The target was ephrin type-A receptor 8: GSSGSSGLTVGDWLDSIRMGRYRDHFAAGGYSSLGMVLRMNAQDVRALGITLMGHQKKILGSIQTMRAQLTSTQGSGPSSG

The starting antibody Fv, with its heavy (H:) and light (L:) chains each numbered sequentially: VH: QVQLQQSGAELVKPGASVKLSCKASGYTFTDYFMYWVKQRPGQGLEWIGEIEPENDKTNFNEKFKSKATLTVDKSSSTAYMQLSSLTSEDSAVYYCTRGSVFDYWGQGTLVTVSA VL: DIQMTQSPASLSVSVGETVTITCRASENIRYRLAWYQQKQGKSPQLLVYASKLLADGVPSRFSGSGSGTQYSLKINSLQSEDFGSYYCQHLNSIPYTFGGGTKLEIK

Here is the predicted structure of the unmutated complex.
């Protein structure tokens, strides 16, 4: 199929932030790609059934960082002049 | 050995207020949301609201927003719910429960509002 | 508010039978559904969260499934300790409403 060859799966990303224990939580929530993860807000992360707030904050913080990096890389920062 | 120990049964008059307590042990109190749930005899469960113990931030079911006040005492790992202007509709068992998916529940406190 | 319609309201069944309880939400709740067991005179206990993940210590004869607006709890090979009331709850948005419950009684 057309599965992305990005090499970074949801599981790989979770491992990189030491949150690999939540792979099944993301899968159960239907988050099968990083594209879906990048669109998550705080309520979406909380709704995964992750009970420890520190883990929720770590996951959300990582998502926000990735989102900001993608926006910068795509050149959507400065206004067109 | 997570435990949520709730205060004892209350018999109160209409128009009064009552303050229920929920003492947490076996975990770090400020790491988890605390929720409150109402159950009337023979009826289902109603979510009342939540409090984040670290910062006292609350959210409520709009139905209970003027009825319930949620607070915590971090030094004693205790959550409180005050119910005001009590009526017979407030007679119920009230539970505290923690976590984003309500994984541990207190034993419940029976509140009876009787003239 | 999201309404949760739970069925059946009660069941009379025998030990060893397989039971399915259903819960329908008034809108898509995106797998954000929990199931609870409440035995007579006791607090509710979490069984399933995120539609299909078992809480710690819950026997594998319990399973959750569903998507969108329709979800189910299945109990295979019912045991005597499984009798009681069962409730679903969505966790999609405030308020986190519960289904009306299913009372599971011994036949």
């Amino acid at each position: 199929g057309s599965s992305g060859s990005s090499g970074l799966t949801v599981g790989d990303w979770l491992d990189s932030i030491r949150m690999g224990r939540y792979r099944d939580h993301f899968a159960a929530g239907g988050y099968s790609s990083l594209g879906m993860v990048l669109r998550m807000n705080a309520q979406d992360v909380r709704a995964l059934g992750i009970t420890l707030m520190g883990h929720q904050k770590k996951i959300l913080g990582s998502i926000q960082t990735m989102r900001a990096q993608l926006t910068s890389t795509q050149g959507s920062g400065p206004s067109s002049g | 050995q997570v435990q949520l120990q709730q205060s004892g049964a209350e018999l109160v008059k209409p128009g009064a207020s009552v303050k229920l307590s929920c003492k947490a042990s076996g975990y770090t109190f400020t790491d988890y949301f605390m929720y409150w749930v109402k159950q009337r005899p023979g009826q289902g469960l109603e979510w009342i609201g939540e409090i984040e113990p670290e910062n006292d931030k609350t959210n409520f079911n709009e139905k209970f927003k003027s009825k319930a006040t949620l607070t915590v005492d971090k030094s004693s790992s205790t959550a409180y719910m005050q119910l005001s202007s009590l009526t017979s509709e407030d007679s119920a068992v009230y539970y505290c429960t923690r976590g984003s998916v309500f994984d541990y529940w207190g034993q419940g406190t029976l509140v009876t509002v009787s003239a | 508010d999201i309404q949760m319609t739970q069925s059946p309201a009660s069941l009379s069944v025998s030990v060893g039978e397989t039971v399915t309880i259903t819960c329908r939400a008034s809108e898509n709740i995106r797998y954000r559904l929990a199931w609870y067991q409440q035995k007579q005179g006791k607090s509710p206990q979490l069984l399933v969260y995120a539609s299909k993940l078992l809480a710690d210590g819950v026997p594998s004869r319990f399973s959750g499934s569903g998507s969108g607006t329709q979800y189910s709890l299945k109990i295979n090979s019912l045991q005597s300790e499984d009798f009681g009331s069962y409730y679903c709850q969505h966790l999609n948005s405030i308020p986190y409403t519960f289904g009306g419950g299913t009372k599971l009684e011994i036949k």

All structures and binding outcomes here were computed, and none was measured in an experiment.

## Step 1: H:Ser100

Carrying the swap of H:serine 100 to leucine, the binder was predicted to bind worse than the starting design. This CDR-H3 serine had hydrogen-bonded to the target's Ile50 backbone and Gln56 while resting against Thr51. Leucine lay against target Arg46 and Ala47 instead, and its greasy contacts probably could not replace the hydroxyl's bonds. The starting sequence remained the working design.

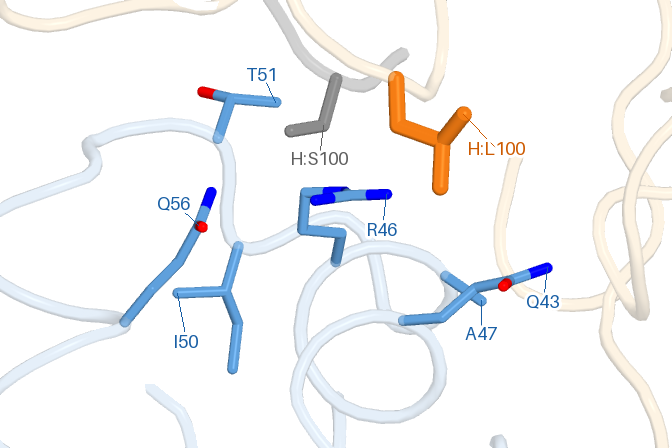
H:serine 100 (gray) to leucine (orange), with target residues including Arg46, Ala47, Ile50 and Gln56 in blue. Dashes in these pictures mark polar contacts in a single prediction; the text goes by what most predictions agree on, which may be fewer bonds.

## Step 2: L:Tyr49

Our model suggested that swapping L:tyrosine 49 to aspartate severely hindered recognition of the target. The framework tyrosine had hydrogen-bonded to target His25 and packed against both His25 and Gly49. With aspartate, the binder could not be placed reliably, perhaps because a short, charged side chain offers neither the ring's reach nor its surface. Tyrosine stayed.

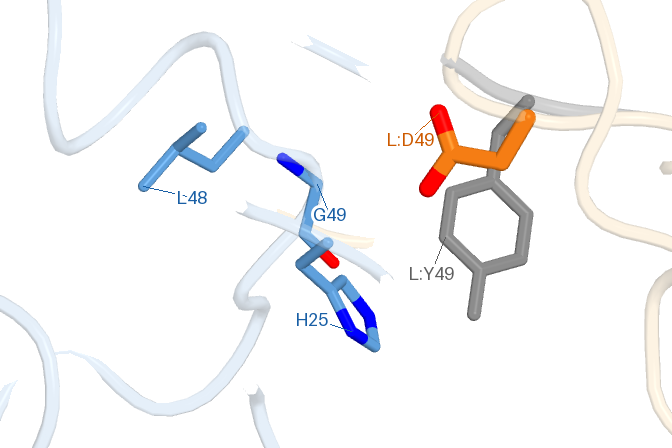
L:tyrosine 49 to aspartate, overlaid on the earlier pose beside target His25, Leu48 and Gly49.

## Step 3: L:Lys52

As for L:lysine 52 to isoleucine, the binder ended up with much weaker predicted binding. Both side chains touched target Ala28 from CDR-L2. Farther away, H:Ser100 gave up its bond to target Gln56 for packing and a backbone hydrogen bond at Arg46. These changes did not readily explain so large a loss, and the swap was dropped.

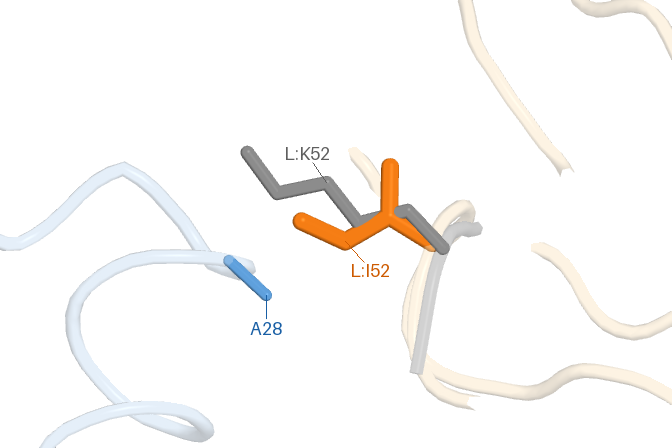
L:lysine 52 to isoleucine, next to target Ala28.

## Step 4: L:Leu91

With L:leucine 91 changed to tyrosine, affinity was estimated to be higher than that of the working design. The CDR-L3 leucine had only grazed target Gln43 and Ala47, whereas the larger ring settled against Ala47. L:Arg30 also gained a hydrogen bond to target Tyr31, while L:Tyr96 lost one to Gln43. The gains apparently outweighed the loss, and the swap entered the working design.

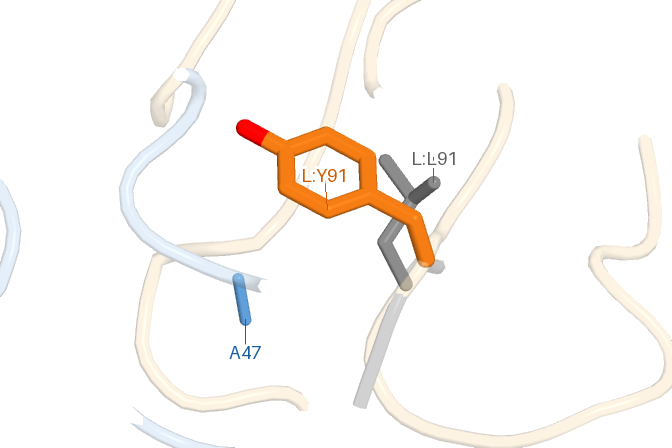
L:leucine 91 to tyrosine, next to target Ala47.

## Step 5: L:Asn92

For L:asparagine 92 to alanine, the model expected binding to fall sharply. The asparagine had made no lasting contact with the target, and alanine merely brushed target Gln43. However, the bond between L:Arg30 and target Tyr31 disappeared, so this CDR-L3 asparagine may have helped position the neighbouring loop. It was retained.

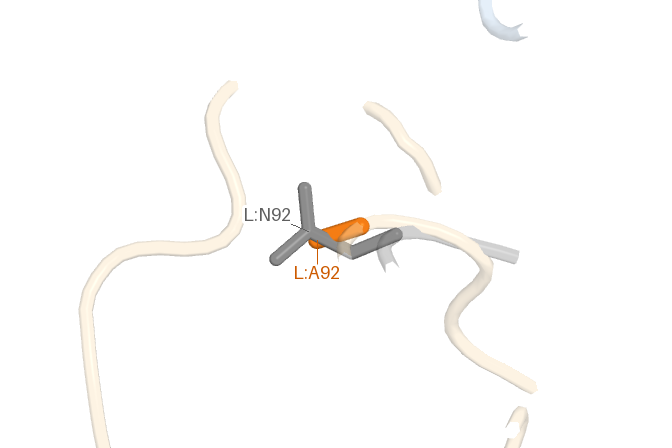
L:asparagine 92 to alanine, with no target residue near enough to draw.

## Step 6: L:Tyr31

Carrying L:tyrosine 31 to arginine, the binder was predicted to bind less well than the working design. The CDR-L1 ring had lain against target Ala28 and Gly29, but arginine only skimmed those residues and Gly30. In this setting, a flat ring probably covered these small residues better than a flexible chain did. The swap was not kept.

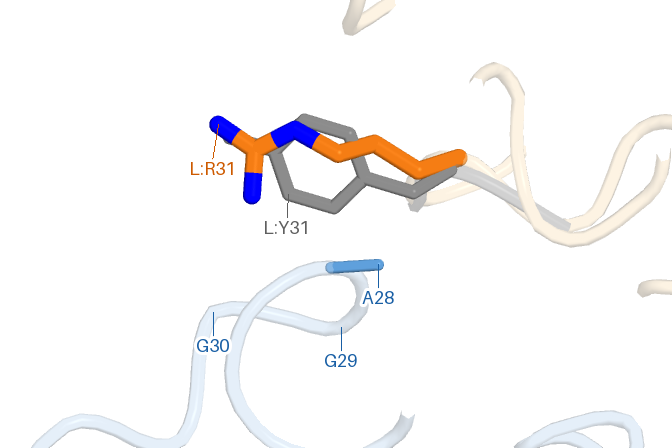
L:tyrosine 31 to arginine, beside target Ala28, Gly29 and Gly30.

## Step 7: L:Tyr31 again

Our model suggested that changing L:tyrosine 31 to phenylalanine made little difference to recognition. Phenylalanine preserved the packing against target Ala28 and Gly29, which implied that the hydroxyl had contributed little. The working design kept tyrosine.

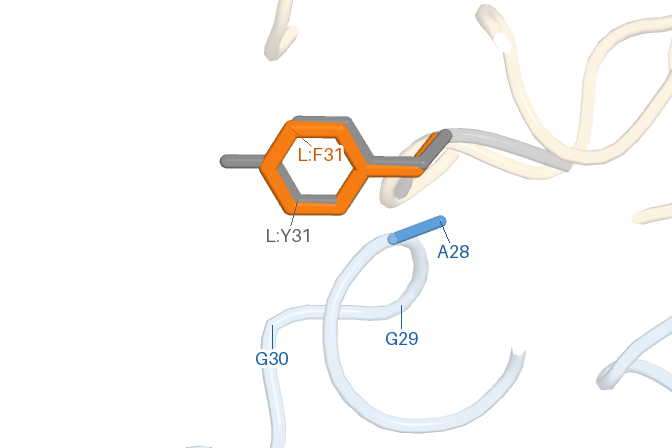
L:tyrosine 31 to phenylalanine, beside target Ala28, Gly29 and Gly30.

## Step 8: H:Phe33, H:Glu52, H:Val101 and H:Phe102

As for combining H:phenylalanine 33 to aspartate, H:glutamate 52 to tyrosine, H:valine 101 to proline and H:phenylalanine 102 to tyrosine, predicted binding ended up far worse. H:Phe33 in CDR-H1 had packed against target Arg46 and Met53, and H:Glu52 in CDR-H2 against Met53. In CDR-H3, H:Val101 had met target Gly49, while H:Phe102 had no consistent partner on the target.

The variant gave no trustworthy bound structure and was discarded. Removing the ring at H:33 or constraining CDR-H3 with proline could have hurt, but no single swap could be blamed.

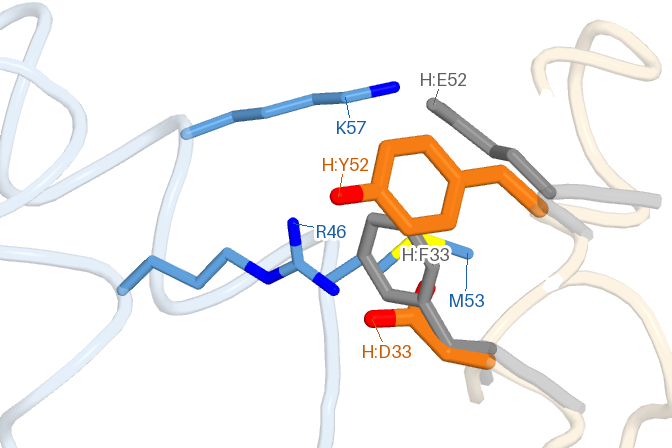
H:phenylalanine 33 to aspartate and H:glutamate 52 to tyrosine, overlaid on the earlier pose near target Arg46, Met53 and Lys57.

## Step 9: L:Tyr96

The L:tyrosine 96 to leucine variant's affinity was estimated to be much lower than that of the working design. This CDR-L3 tyrosine had been in only marginal contact with target Arg46, and leucine made no persistent contact. So small a change did not account for the result, though the ring may have supported the surrounding loops. Tyrosine stayed.

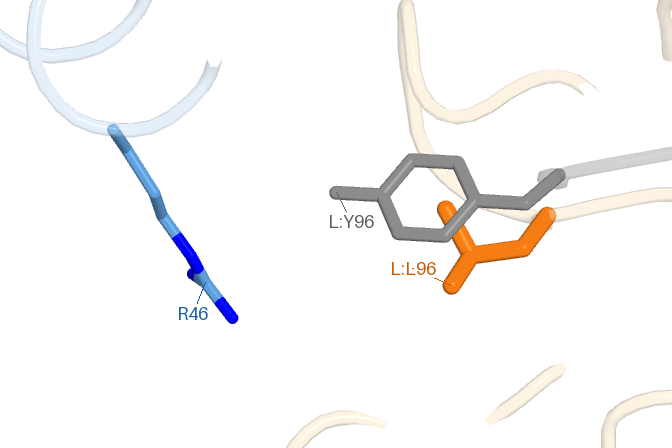
L:tyrosine 96 to leucine, near target Arg46.

## Step 10: L:Leu53

For L:leucine 53 to tyrosine, the model expected a steep fall in binding. The CDR-L2 leucine had nestled against Asp24, His25 and Ala28 on a target helix. With tyrosine, the binder's placement became uncertain, possibly because the longer, rigid side chain did not fit there. The swap was rejected.

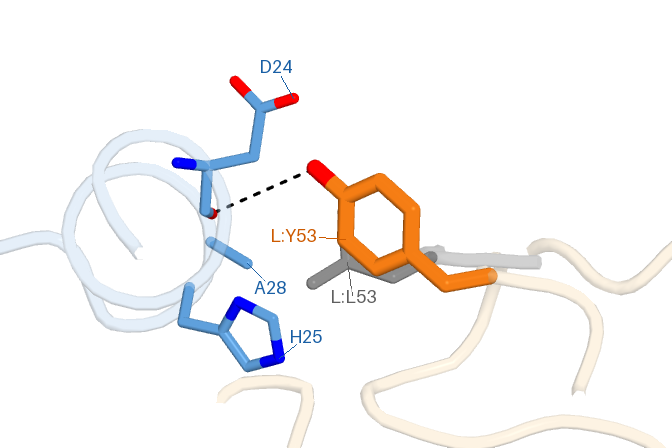
L:leucine 53 to tyrosine, beside target Asp24, His25 and Ala28.

## Step 11: H:Asp31, H:Ser100, H:Asp103 and L:Tyr49

Carrying H:aspartate 31 to threonine, H:serine 100 to lysine, H:aspartate 103 to glycine and L:tyrosine 49 to phenylalanine, the binder was predicted to bind far worse than the working design. H:Asp31 in CDR-H1 had touched target Leu52 and shared a backbone-to-backbone hydrogen bond with Met53, while H:Asp103 in CDR-H3 had just reached Thr51. H:Ser100 had bonded to the target's Ile50 backbone, and L:Tyr49 to His25.

No reliable complex emerged, and none of the swaps was kept. Losing two hydrogen-bonding hydroxyls was a plausible cause, but the four effects could not be separated.

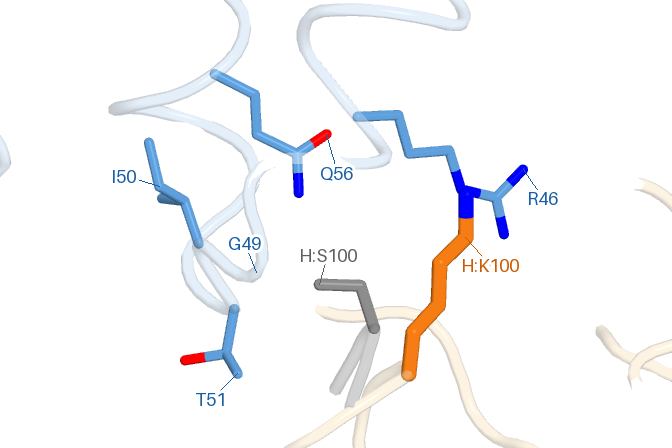
H:serine 100 to lysine, overlaid on the earlier pose among target Arg46, Gly49, Ile50, Thr51 and Gln56.

## Step 12: H:Phe33, H:Asp103, L:Tyr31 and L:Tyr91

Our model suggested that H:phenylalanine 33 to tryptophan, H:aspartate 103 to glutamate, L:tyrosine 31 to arginine and L:tyrosine 91 to leucine together enhanced recognition. Tryptophan maintained the packing against target Arg46 and Met53, and the longer glutamate turned a glancing contact with Thr51 into a steady one. Arginine hydrogen-bonded to the target's Ala28 backbone and lay against Gly29. The restored leucine gave up tyrosine's packing against target Ala47, only grazing it and Gln43.

Elsewhere, H:Ser100 moved its bond from the backbone of target Ile50 to that of Arg46, where it also packed. L:Arg32 gained packing against target Tyr31 as L:Arg30 lost its bond there.

All four swaps entered the working design, with none earning individual credit. L:Arg31 had been unfavorable alone and L:Leu91 undid an earlier gain, so either their effects depended on context or the other swaps compensated.

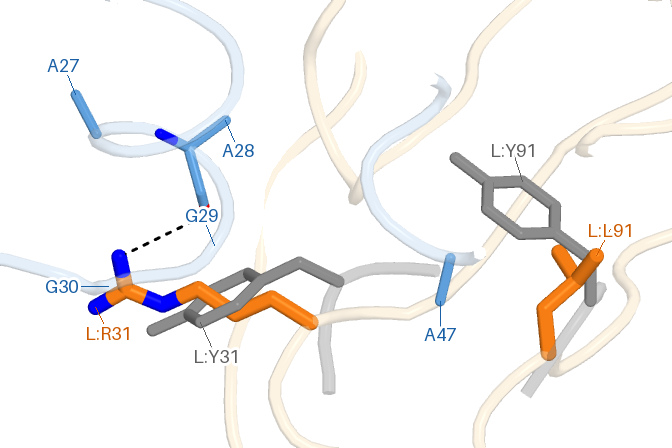
L:tyrosine 31 to arginine and L:tyrosine 91 to leucine, with target Ala27 through Gly30 and Ala47.

## Step 13: H:Ser100 again

As for H:serine 100 to threonine, the binder ended up binding much more weakly in the model. Serine had bonded to the target's Arg46 backbone and touched Arg46 and Thr51. Threonine still touched Arg46 but bonded to the Ile50 backbone and Gln56, which H:Trp33 now also reached.

Meanwhile, L:Arg31, L:Arg32 and L:Leu53 lost their packing against target Gly29, Tyr31 and Asp24, respectively. The extra methyl may have nudged the target away from the light chain. Serine stayed.

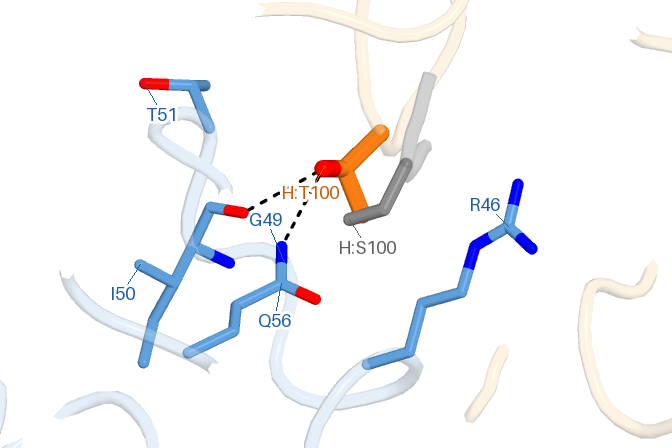
H:serine 100 to threonine, among target Arg46, Gly49, Ile50, Thr51 and Gln56.

## Step 14: H:Glu52

The H:glutamate 52 to methionine variant's affinity was estimated to be lower than that of the working design. Either residue packed against target Met53, and nearby H:Glu54 even gained a salt bridge to target Lys57. The contacts left the decline unexplained, and glutamate was retained.

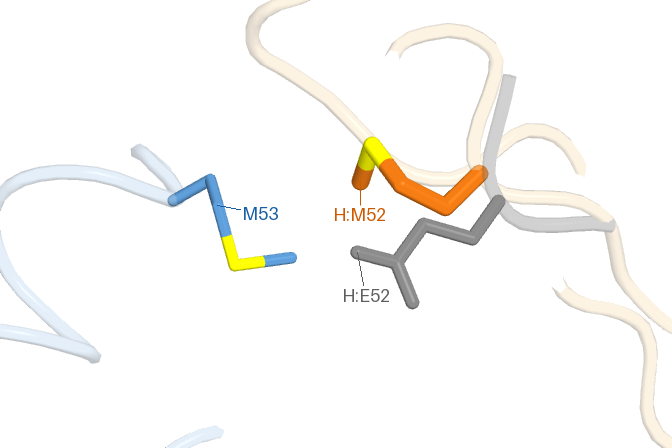
H:glutamate 52 to methionine, next to target Met53.

## Step 15: H:Glu50, H:Ser100, H:Glu103 and L:Arg30

For H:glutamate 50 to aspartate, H:serine 100 to phenylalanine, H:glutamate 103 to glutamine and L:arginine 30 to tyrosine, the model expected binding to fall heavily. H:Glu50 in CDR-H2 and L:Arg30 in CDR-L1 had formed salt bridges with target Arg46 and Asp44, respectively. H:Ser100 had bonded to the Arg46 backbone and, like H:Glu103, touched target Thr51.

The variant had no dependable binding geometry and was set aside. Disrupted charge pairs and crowding at H:100 were both plausible causes, but neither was isolated.

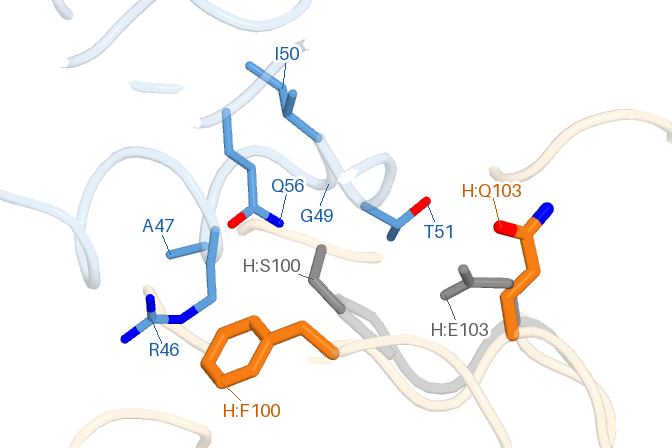
H:serine 100 to phenylalanine and H:glutamate 103 to glutamine, overlaid on the earlier pose near target Arg46, Ile50, Thr51 and Gln56.

## Step 16: L:Arg32

Carrying L:arginine 32 to lysine, the binder was predicted to bind better than the working design. This CDR-L1 position kept its hydrogen bond to target Tyr31 and its contact with Ala47. It stopped packing against Tyr31, and its salt bridge with Asp44 became a packing contact.

Elsewhere, H:Glu52 gained a salt bridge to target Lys57, H:Val101 reached Ala47 and L:Arg31 reached Gly30, although L:Leu53 lost Asp24. The slimmer lysine may have let the wider interface settle more closely. The swap was kept.

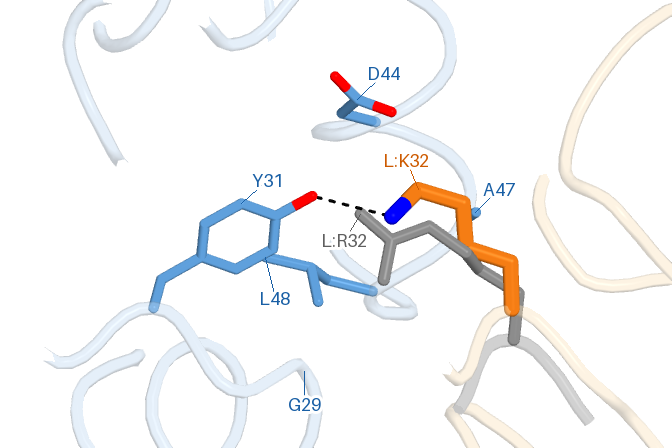
L:arginine 32 to lysine, with target Gly29, Tyr31, Asp44, Ala47 and Leu48.

## The design and its lessons

The design from step 16 was the best overall, with far better predicted binding than the start. It differed by H:Trp33, H:Glu103, L:Arg31 and L:Lys32, and its interface was modelled with confidence.

Final sequence: VH: QVQLQQSGAELVKPGASVKLSCKASGYTFTDYWMYWVKQRPGQGLEWIGEIEPENDKTNFNEKFKSKATLTVDKSSSTAYMQLSSLTSEDSAVYYCTRGSVFEYWGQGTLVTVSA VL: DIQMTQSPASLSVSVGETVTITCRASENIRRKLAWYQQKQGKSPQLLVYASKLLADGVPSRFSGSGSGTQYSLKINSLQSEDFGSYYCQHLNSIPYTFGGGTKLEIK

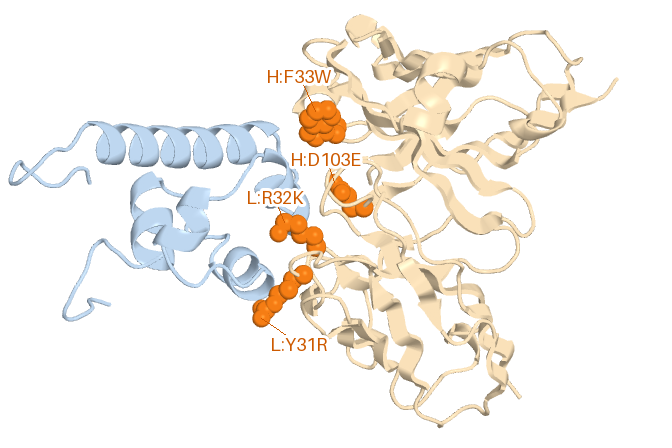
The whole final complex, with the target in pale blue, the binder in pale orange and side chains that differ from the start as orange spheres.

On the heavy chain, the predictions favored surrounding target Arg46 with an acid at H:50, a hydrogen-bonding tyrosine at H:35, an aromatic ring at H:33 and a small serine at H:100. H:Asp31, H:Tyr32 and H:Glu103 lined the target from Thr51 to Met53, and H:Glu52 paired with Lys57. Of these, only H:100 and H:52 were tested alone.

On the light chain, they favored positive residues near target Asp44, with arginine at L:30 and lysine over arginine at L:32. The target helix bearing His25 and Ala28 suited L:Tyr49, L:Lys52 and L:Leu53. L:31 accepted tyrosine or phenylalanine, with arginine succeeding only in combination. Tyrosine at L:91 helped alone, though the best design did without it.

The predictions argued against enlarging H:Ser100 even to threonine, and against aspartate at L:49, isoleucine at L:52, tyrosine at L:53 or methionine at H:52. They also favored keeping L:Asn92 and L:Tyr96, whose replacement was costly even though they had little target contact at the time.